Substitutions in a minibinder against an MpsC domain-containing protein

The target is the Na+-translocating membrane potential-generating system MpsC domain-containing protein from Actinomycetota.

Target sequence: MTASQRESQGGDLRREISRALVELMKETTGRGPGRARTYINENVIVTLLRDTMTKAERTLLDEDKDEAVRDLRRLFQGVLREQAIETVQRITGRKVLAFLSDHALDPDYAIETFILEPGLTNDGS

Starting binder sequence: SEEELEEELRKELEEILEKLKNGEISEDEAEEKAEEAARRYAKKLEEAVAARRKTPSPARSVSFTFFNPRLKVFIHVVFEGDKLLAIIFIPDD

Predicted complex (target, then binder):
């Protein structure tokens, strides 16, 4: 095994996916999460996003409007779904068979799980 | 119930994490034990579903996310049907 093959693909893919999902979230909701971490285990890709609460959402929570914030986030997850799938497919070159999205307010996180078609050889045929 | 099965899995995974944090087991041992716990969960879940006599359906993907505030770790588990695809421990730092 060559170190360049293993390190380059794993590190590059994780960083690229994290960056792309952060950018997508920012473009869609107007907020950028404070942290993003992507984990890849063969055909499963998981991105954990932290510090996702916007100033507007914080204001609503301070006024006990928790359900409004949850409803808004659920709607944005629906809007994000197809674009997130497309983004991961473009970056990885593999088909996404399932997308699972979840979030919470305390702790403040979103977690995006992509299940890809099983890996094929490097020629894509 | 499915809730009881999820709680059992959560408790087992949290125990494994504590032993790993305490140095009682290695990372390889923790992964092995976590897989064993997930396989037990999947078997019990399949038995519960079979008891309701459901016809086969396309494999359904599900995930669970647990946060342990004492350990400051997210535990994320991913299944496709009864097959465990991943268990990921994510430090919250």
């Amino acid at each position: 095994m060559t170190a360049s093959q293993r390190e380059s693909q794993g590190g590059d893919l994780r960083r690229e996916i994290s960056r792309a999902l952060v950018e997508l979230m920012k473009e869609t909701t107007g907020r950028g999460p404070g942290r993003a971490r992507t984990y890849i285990n063969e055909n499963v890709i998981v991105t954990l996003l932290r510090d996702t609460m916007t100033k507007a959402e914080r204001t609503l929570l301070d006024e006990d409007k928790d359900e409004a914030v949850r409803d808004l986030r659920r709607l944005f997850q629906g809007v994000l779904r197809e674009q997130a799938i497309e983004t991961v497919q473009r970056i990885t070159g593999r088909k996404v068979l399932a997308f699972l999205s979840d979030h919470a307010l305390d702790p403040d996180y979103a977690i995006e799980t992509f299940i890809l078609e099983p890996g094929l050889t490097n020629d894509g045929s | 119930s499915e809730e009881e099965l999820e709680e059992e899995l959560r408790k087992e995974l949290e125990e494994i994490l504590e032993k790993l944090k305490n140095g009682e087991i290695s990372e390889d041992e923790a992964e092995e034990k976590a897989e064993e716990a997930a396989r037990r969960y999947a078997k019990k879940l399949e038995e519960a579903v079979a008891a309701r006599r459901k016809t086969p359906s396309p494999a359904r993907s599900v995930s669970f996310t647990f946060f342990n505030p004492r350990l400051k770790v997210f535990i994320h588990v991913v299944f496709e049907g009864d097959k465990l695809l991943a268990i990921i421990f994510i430090p919250d730092d």

However plausible they seem, the structures and binding effects described here are computed predictions, not measurements.

Q: The starting design is the first running best. What do F74R in its second strand and L85Q in its third do?

A: They are predicted to diminish binding greatly. Binder Phe74 rests against target Leu48, Arg50, Pro107 and Tyr109, and binder Leu85 against target Val44 and Ile115. The mutant cannot be placed reliably, perhaps because polar side chains suit these largely hydrophobic patches poorly.

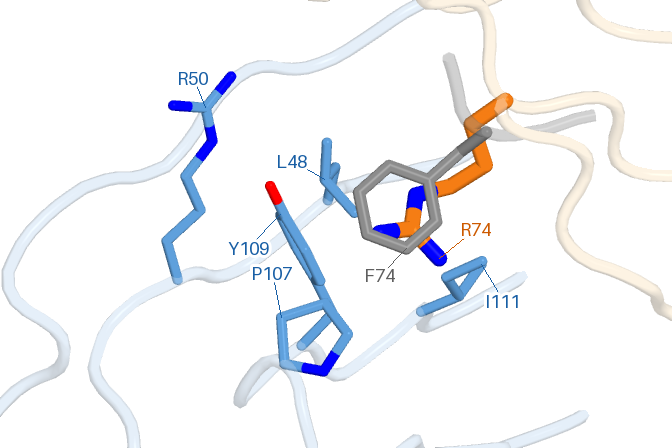
F74R is shown with the old side chain gray, the new one orange, and target Leu48, Arg50, Pro107, Tyr109 and Ile111 blue. Here and below, any dashes link polar atoms that lie close in one sampled model; the discussion ignores those that don't recur across predictions.

Q: How do L85I and P91L, both in the third strand, fare?

A: The pair is predicted to be highly deleterious. Originally, binder Leu85 meets target Val44 and Ile115, and the backbone of binder Pro91 hydrogen-bonds to target Arg37. The mutant yields no dependable complex, so neither substitution can be singled out.

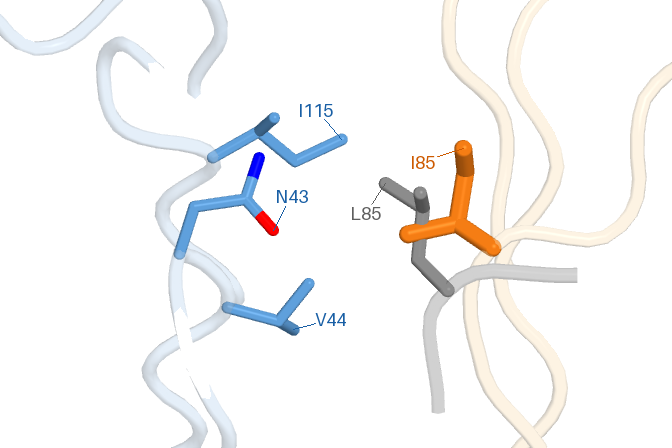
L85I is shown with target Asn43, Val44 and Ile115.

Q: What happens when F67E puts an acid in the first strand?

A: It is predicted to boost binding, and the mutant becomes the running best. Binder Phe67 touches target Pro107, whereas the glutamate has no lasting partner. The binder shifts, and its Phe74 trades target Arg50 for Ile111, while binder Ser61 and Thr65 leave target Leu100 and Tyr109, respectively. The benefit may come from this repositioning.

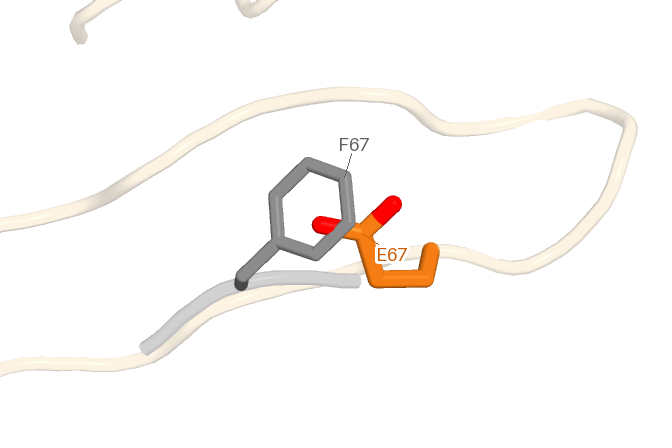
F67E is shown with the old binder laid onto the new pose.

Q: With Glu67 carried forward, what does E67Y do?

A: Predicted binding diminishes. Unlike the glutamate, the tyrosine reaches target Pro107. The binder moves again: its Ser61 regains target Leu100, its Thr65 meets target Tyr109 and Ile111, and its Phe74 loses Ile111. Either aromatic ring at position 67 seems to encourage a less favorable placement.

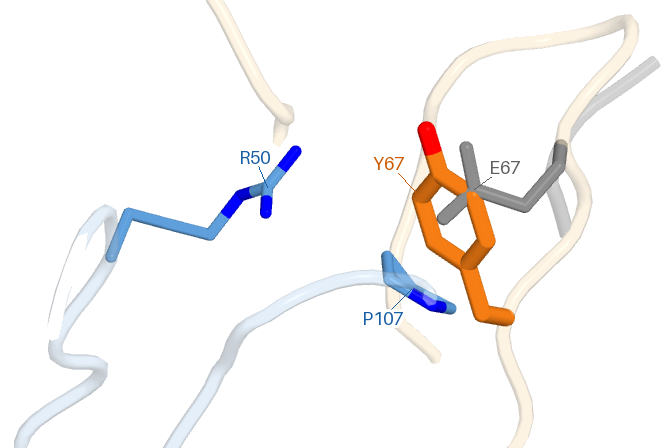
E67Y is shown with target Arg50 and Pro107, the old binder laid onto the new pose.

Q: What follows from F74Y with the third-strand substitution A86V?

A: A large loss of binding is predicted. In the running best, binder Phe74 lies against target Leu48, Tyr109 and Ile111. The mutant sits differently and its tyrosine keeps only Ile111, while binder position 86 still touches target Val44. Either the added hydroxyl or the bulkier valine could cause the displacement.

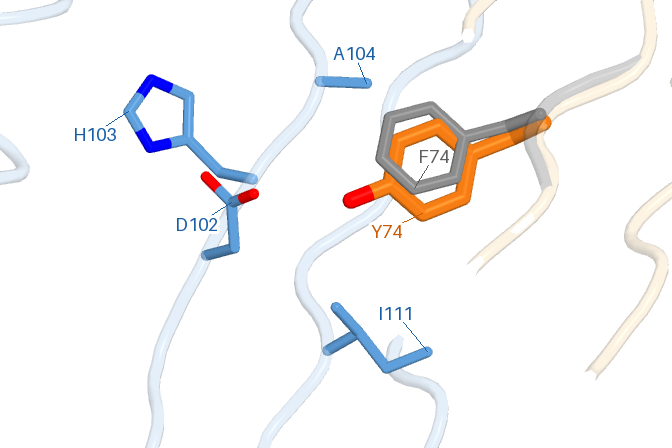
F74Y is shown with target Asp102, His103, Ala104 and Ile111, the old binder laid onto the new pose.

Q: How about A59Q in the first strand with P91G in the third?

A: These are predicted to be strongly deleterious. Binder Ala59 only grazes target Ala98, Leu100 and Ile115, as binder Pro91 now does target Arg37 and Tyr39. Such light contacts do not explain why the mutant lacks a credible bound position, though glycine may loosen a backbone that proline restrains.

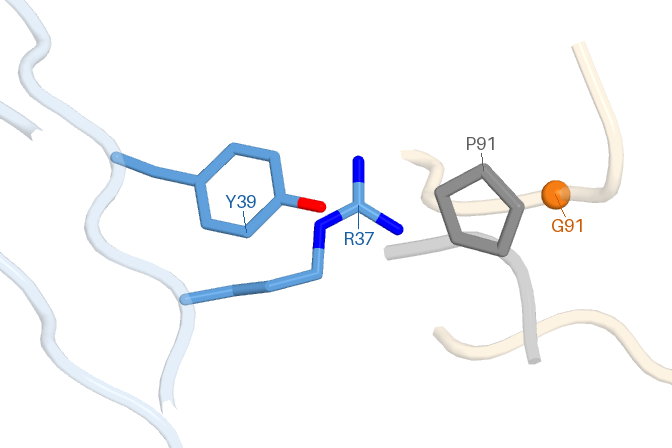
P91G is shown with target Arg37 and Tyr39, the mutant laid onto the earlier design's pose.

Q: What does P91I do alone?

A: It is predicted to diminish binding sharply. Binder Pro91 brushes target Arg37 and Tyr39, but isoleucine keeps no consistent contact, and the binder shifts. Proline may matter more for shaping the strand's end than for touching the target.

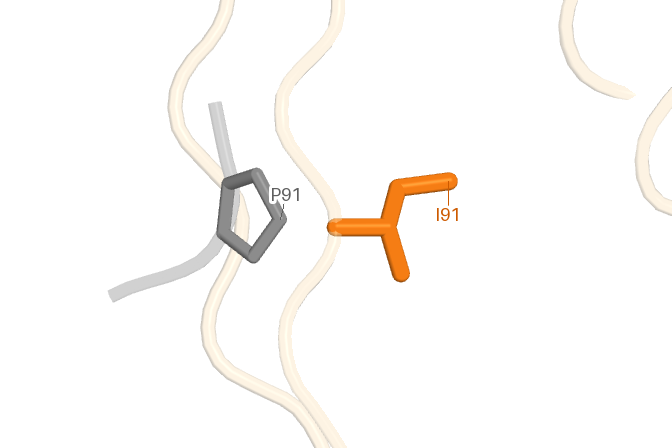
P91I is shown with the old binder laid onto the new pose.

Q: What is the effect of an acid in the second strand, F74D?

A: The prediction is highly deleterious. Binder Asp74 forms a salt bridge with target Arg50 but gives up the ring's packing against target Leu48, Tyr109 and Ile111. The charge pair apparently cannot repay the lost hydrophobic cover.

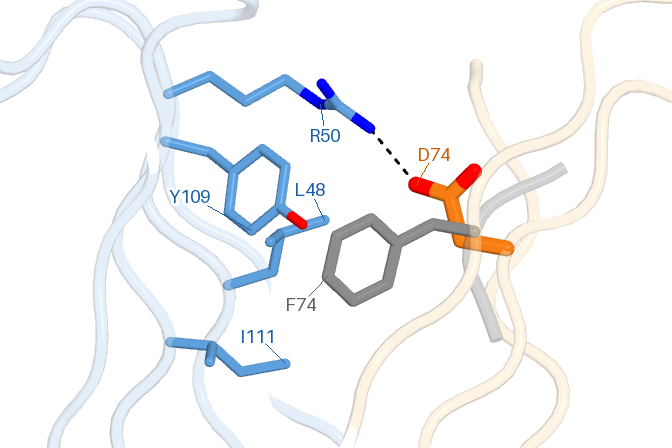
F74D is shown with target Leu48, Arg50, Tyr109 and Ile111.

Q: How do the second-strand substitutions F74Y and H76F fare together?

A: They are predicted to diminish binding greatly. Binder Tyr74 keeps target Leu48 and Tyr109 but loses Ile111. Binder His76 contacts target Val46 and Ile111 and hydrogen-bonds to Thr113, whereas phenylalanine retains only Ile111. Binder Val78 also leaves target Thr113, although binder Asp92 gains a salt bridge to target Arg35. The missing hydrogen bond may contribute, but H76F is not tested alone.

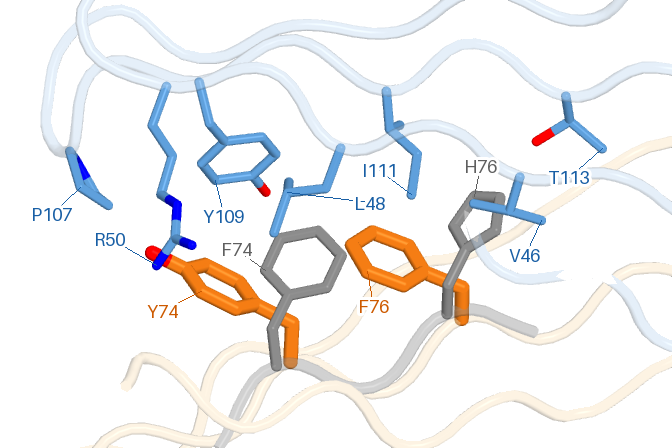
F74Y and H76F are shown with target residues including Val46, Leu48, Tyr109, Ile111 and Thr113.

Q: What happens when S63W enlarges a first-strand side chain?

A: It is predicted to be deleterious. Binder Ser63 hardly reaches target Tyr109 and Ile111, while tryptophan presses against both and against target Ala104. Binder Asp92 gains a hydrogen bond to target Tyr109, but binder Phe74 loses target Ile111. The new ring may compete with Phe74 for the same surface.

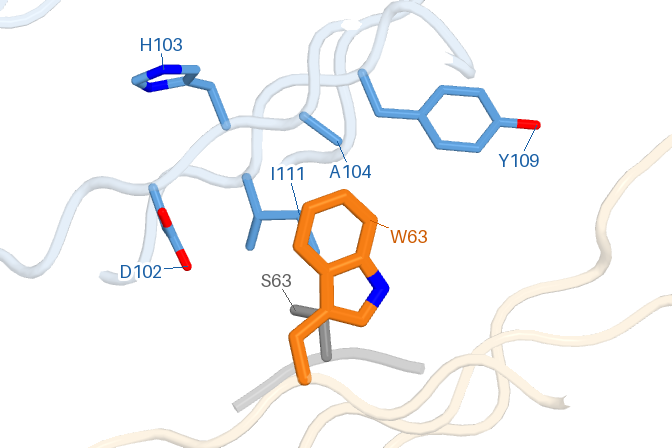
S63W is shown with target Asp102, His103, Ala104, Tyr109 and Ile111.

Q: What comes of pairing I88V with P91I in the third strand?

A: Predicted binding falls steeply. Binder Val88 keeps the isoleucine's partners, target Tyr39 and Val46, and binder Ile91 skims target Arg37 but no longer Tyr39. These small differences explain little, though P91I alone already carries a large predicted cost.

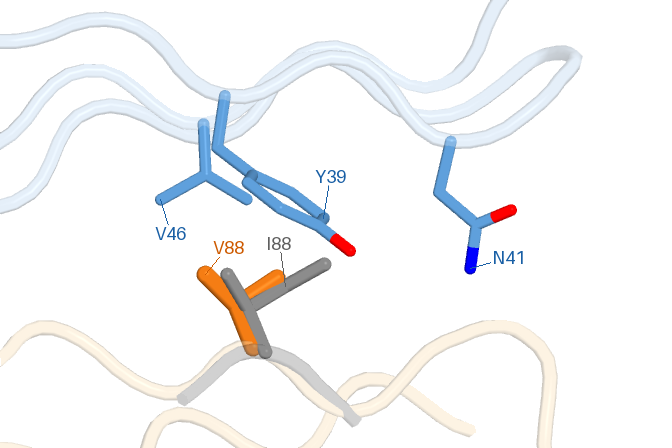
I88V is shown with target Tyr39, Asn41 and Val46.

Q: How does the first strand respond to R60E and S63T?

A: The pair is predicted to be severely deleterious. Binder Arg60 lightly touches target Leu100, and binder Ser63 is at the fringe of target Tyr109 and Ile111. The mutant has no trustworthy bound arrangement, which these marginal contacts do not explain.

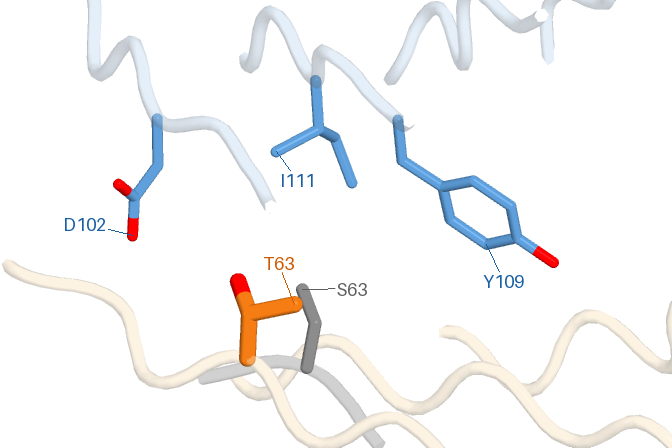
S63T is shown with target Asp102, Tyr109 and Ile111.

Q: What do I88F and I90D do in the third strand?

A: They are predicted to be beneficial, and both join Glu67 in the running best. Binder Phe88 keeps target Tyr39 and Val46 and extends to Asn41 and Val44. Binder Asp90 retains the isoleucine's contacts with target Tyr39 and Leu48, adding a hydrogen bond to that tyrosine and salt bridges to target Arg37 and Arg50. The backbone of binder Phe89 now hydrogen-bonds to target Tyr39, and binder Asp92 pairs with target Arg35. The ring plausibly fills more surface while the acid complements the arginines, but their contributions cannot be separated.

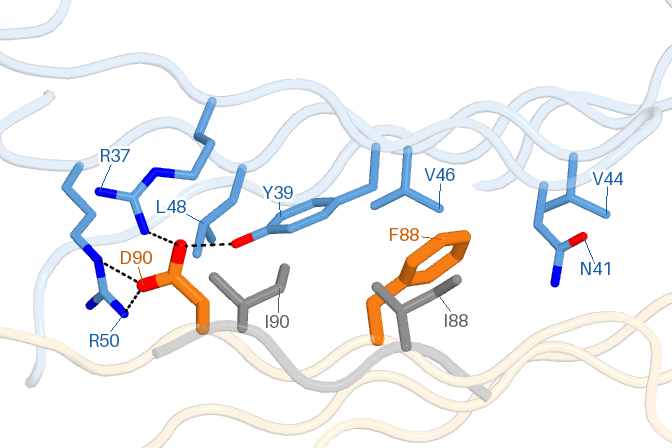
I88F and I90D are shown with target Arg37, Tyr39, Asn41, Val44, Val46, Leu48 and Arg50.

Q: What if the same positions then receive F88I and D90W?

A: This is predicted to diminish binding. Binder Ile88 keeps target Tyr39 and Val46 but no longer reaches Asn41 or Val44. Binder Trp90 spreads over target Arg37, Thr38, Tyr39, Val46 and Leu48, without the aspartate's salt bridges or hydrogen bond. The polar links from binder Phe89 and Asp92 also vanish, suggesting that bulk here does not make up for the combined losses.

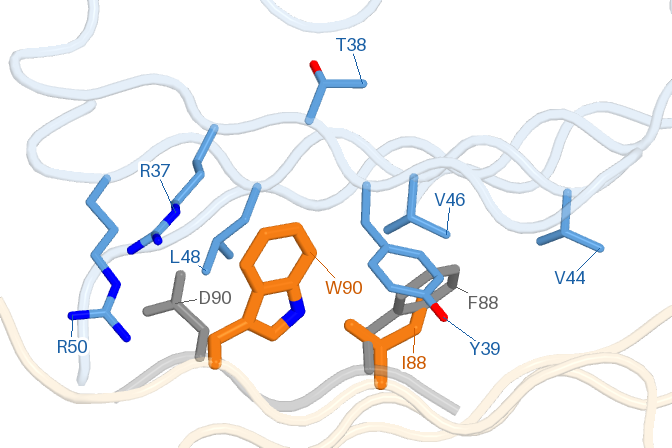
D90W and F88I are shown with target residues including Arg37, Tyr39, Val46, Leu48 and Arg50.

Q: How do S61A and S63I, which remove first-strand hydroxyls, fare?

A: A strongly deleterious effect is predicted. Binder Ser61 only brushes target Leu100, and binder Ser63 target Tyr109 and Ile111. The mutant's placement is too uncertain for contacts to supply a reason.

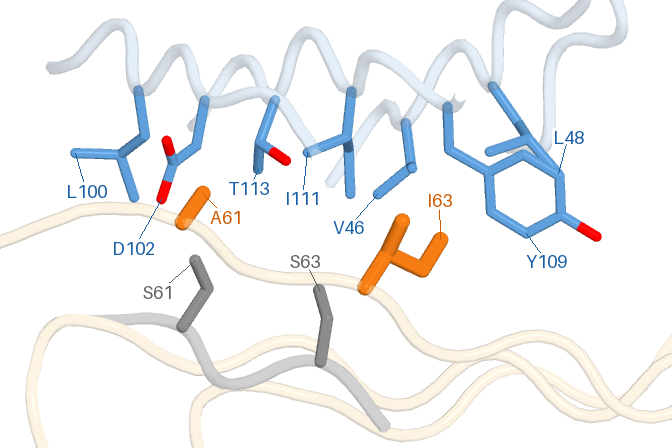
S63I and S61A are shown with target residues including Leu100, Asp102, Tyr109 and Ile111.

Q: What does combining S63T with P91I do?

A: It is predicted to diminish binding greatly. The running best makes only glancing contacts here, from its Ser63 to target Tyr109 and Ile111 and from its Pro91 to target Arg37. No reliable complex emerges for the mutant, leaving the cause open.

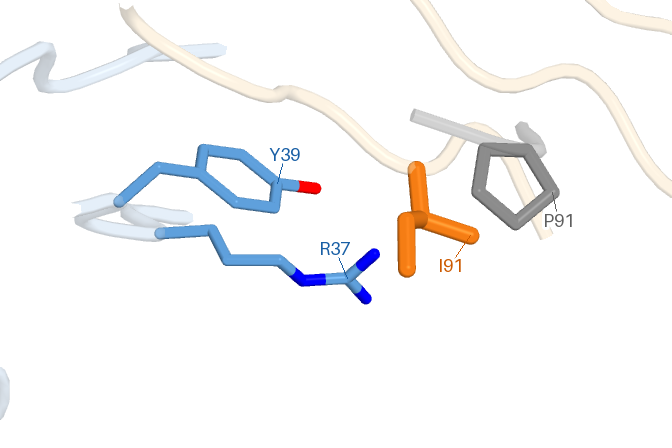
P91I is shown with target Arg37 and Tyr39, the mutant laid onto the earlier design's pose.

Q: How does P91I alone fare with binder Phe88 and Asp90 in place?

A: It is again predicted to be highly deleterious. The proline's faint contact with target Arg37 disappears, as does the backbone hydrogen bond from binder Phe89 to target Tyr39. This fits the idea that proline holds the neighboring backbone in position.

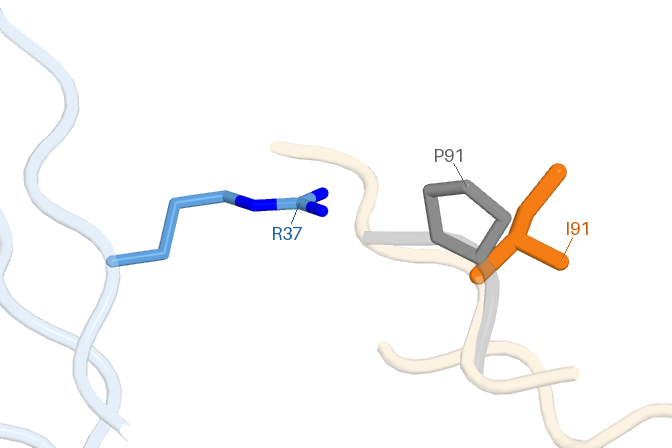
P91I is shown with target Arg37.

Q: What happens when F74L swaps the second-strand ring for an aliphatic side chain?

A: Binding is predicted to diminish sharply. Binder Phe74 spans target Leu48, Tyr109 and Ile111, whereas the mutant cannot be positioned with confidence. Hydrophobicity alone seems insufficient, and the ring's size and flatness probably matter.

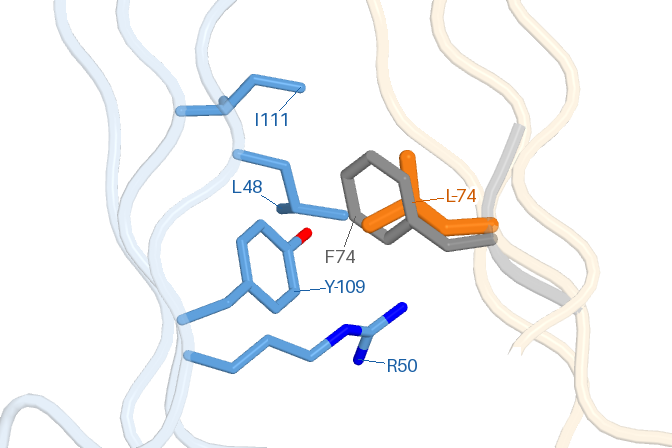
F74L is shown with target Leu48, Arg50, Tyr109 and Ile111.

The overall best design carries F67E, I88F and I90D. It is predicted to bind far better than the start, with a confidently modelled interface.

Final binder sequence: SEEELEEELRKELEEILEKLKNGEISEDEAEEKAEEAARRYAKKLEEAVAARRKTPSPARSVSFTFENPRLKVFIHVVFEGDKLLAIFFDPDD

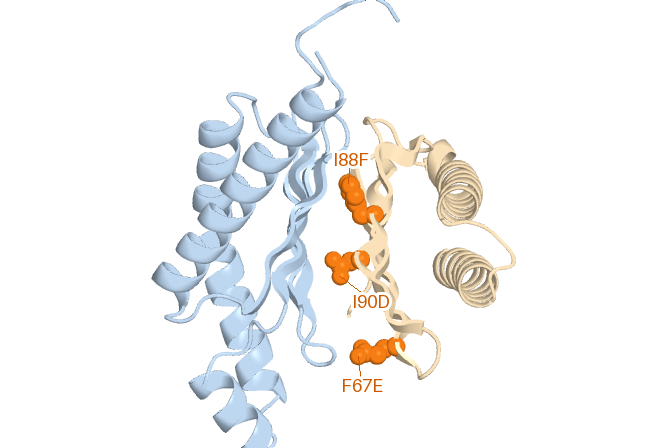
The final complex is shown with the target pale blue, the binder pale orange, and side chains that differ from the start as orange spheres.

The predictions favor a binder whose second and third strands cover the hydrophobic face of the target's strands. Binder position 74 suits phenylalanine, over target Leu48, Tyr109 and Ile111, beside a His76 that hydrogen-bonds to target Thr113. The binder's aliphatic Val78 and Leu85 cover target Val44 and Ile115. Further along, the favored pairing is an aromatic binder Phe88 against target Tyr39, Asn41, Val44 and Val46, with an acidic binder Asp90 between target Arg37 and Arg50. The binder's Phe89 backbone and Asp92 add polar links to target Tyr39 and Arg35, respectively.

The predictions also favor glutamate over an aromatic ring at binder position 67, and keeping binder Pro91 despite its slight contact. They disfavor aspartate or leucine at 74 and tryptophan at 63, along with every other mutant that alters those positions, though the others all carry a second substitution.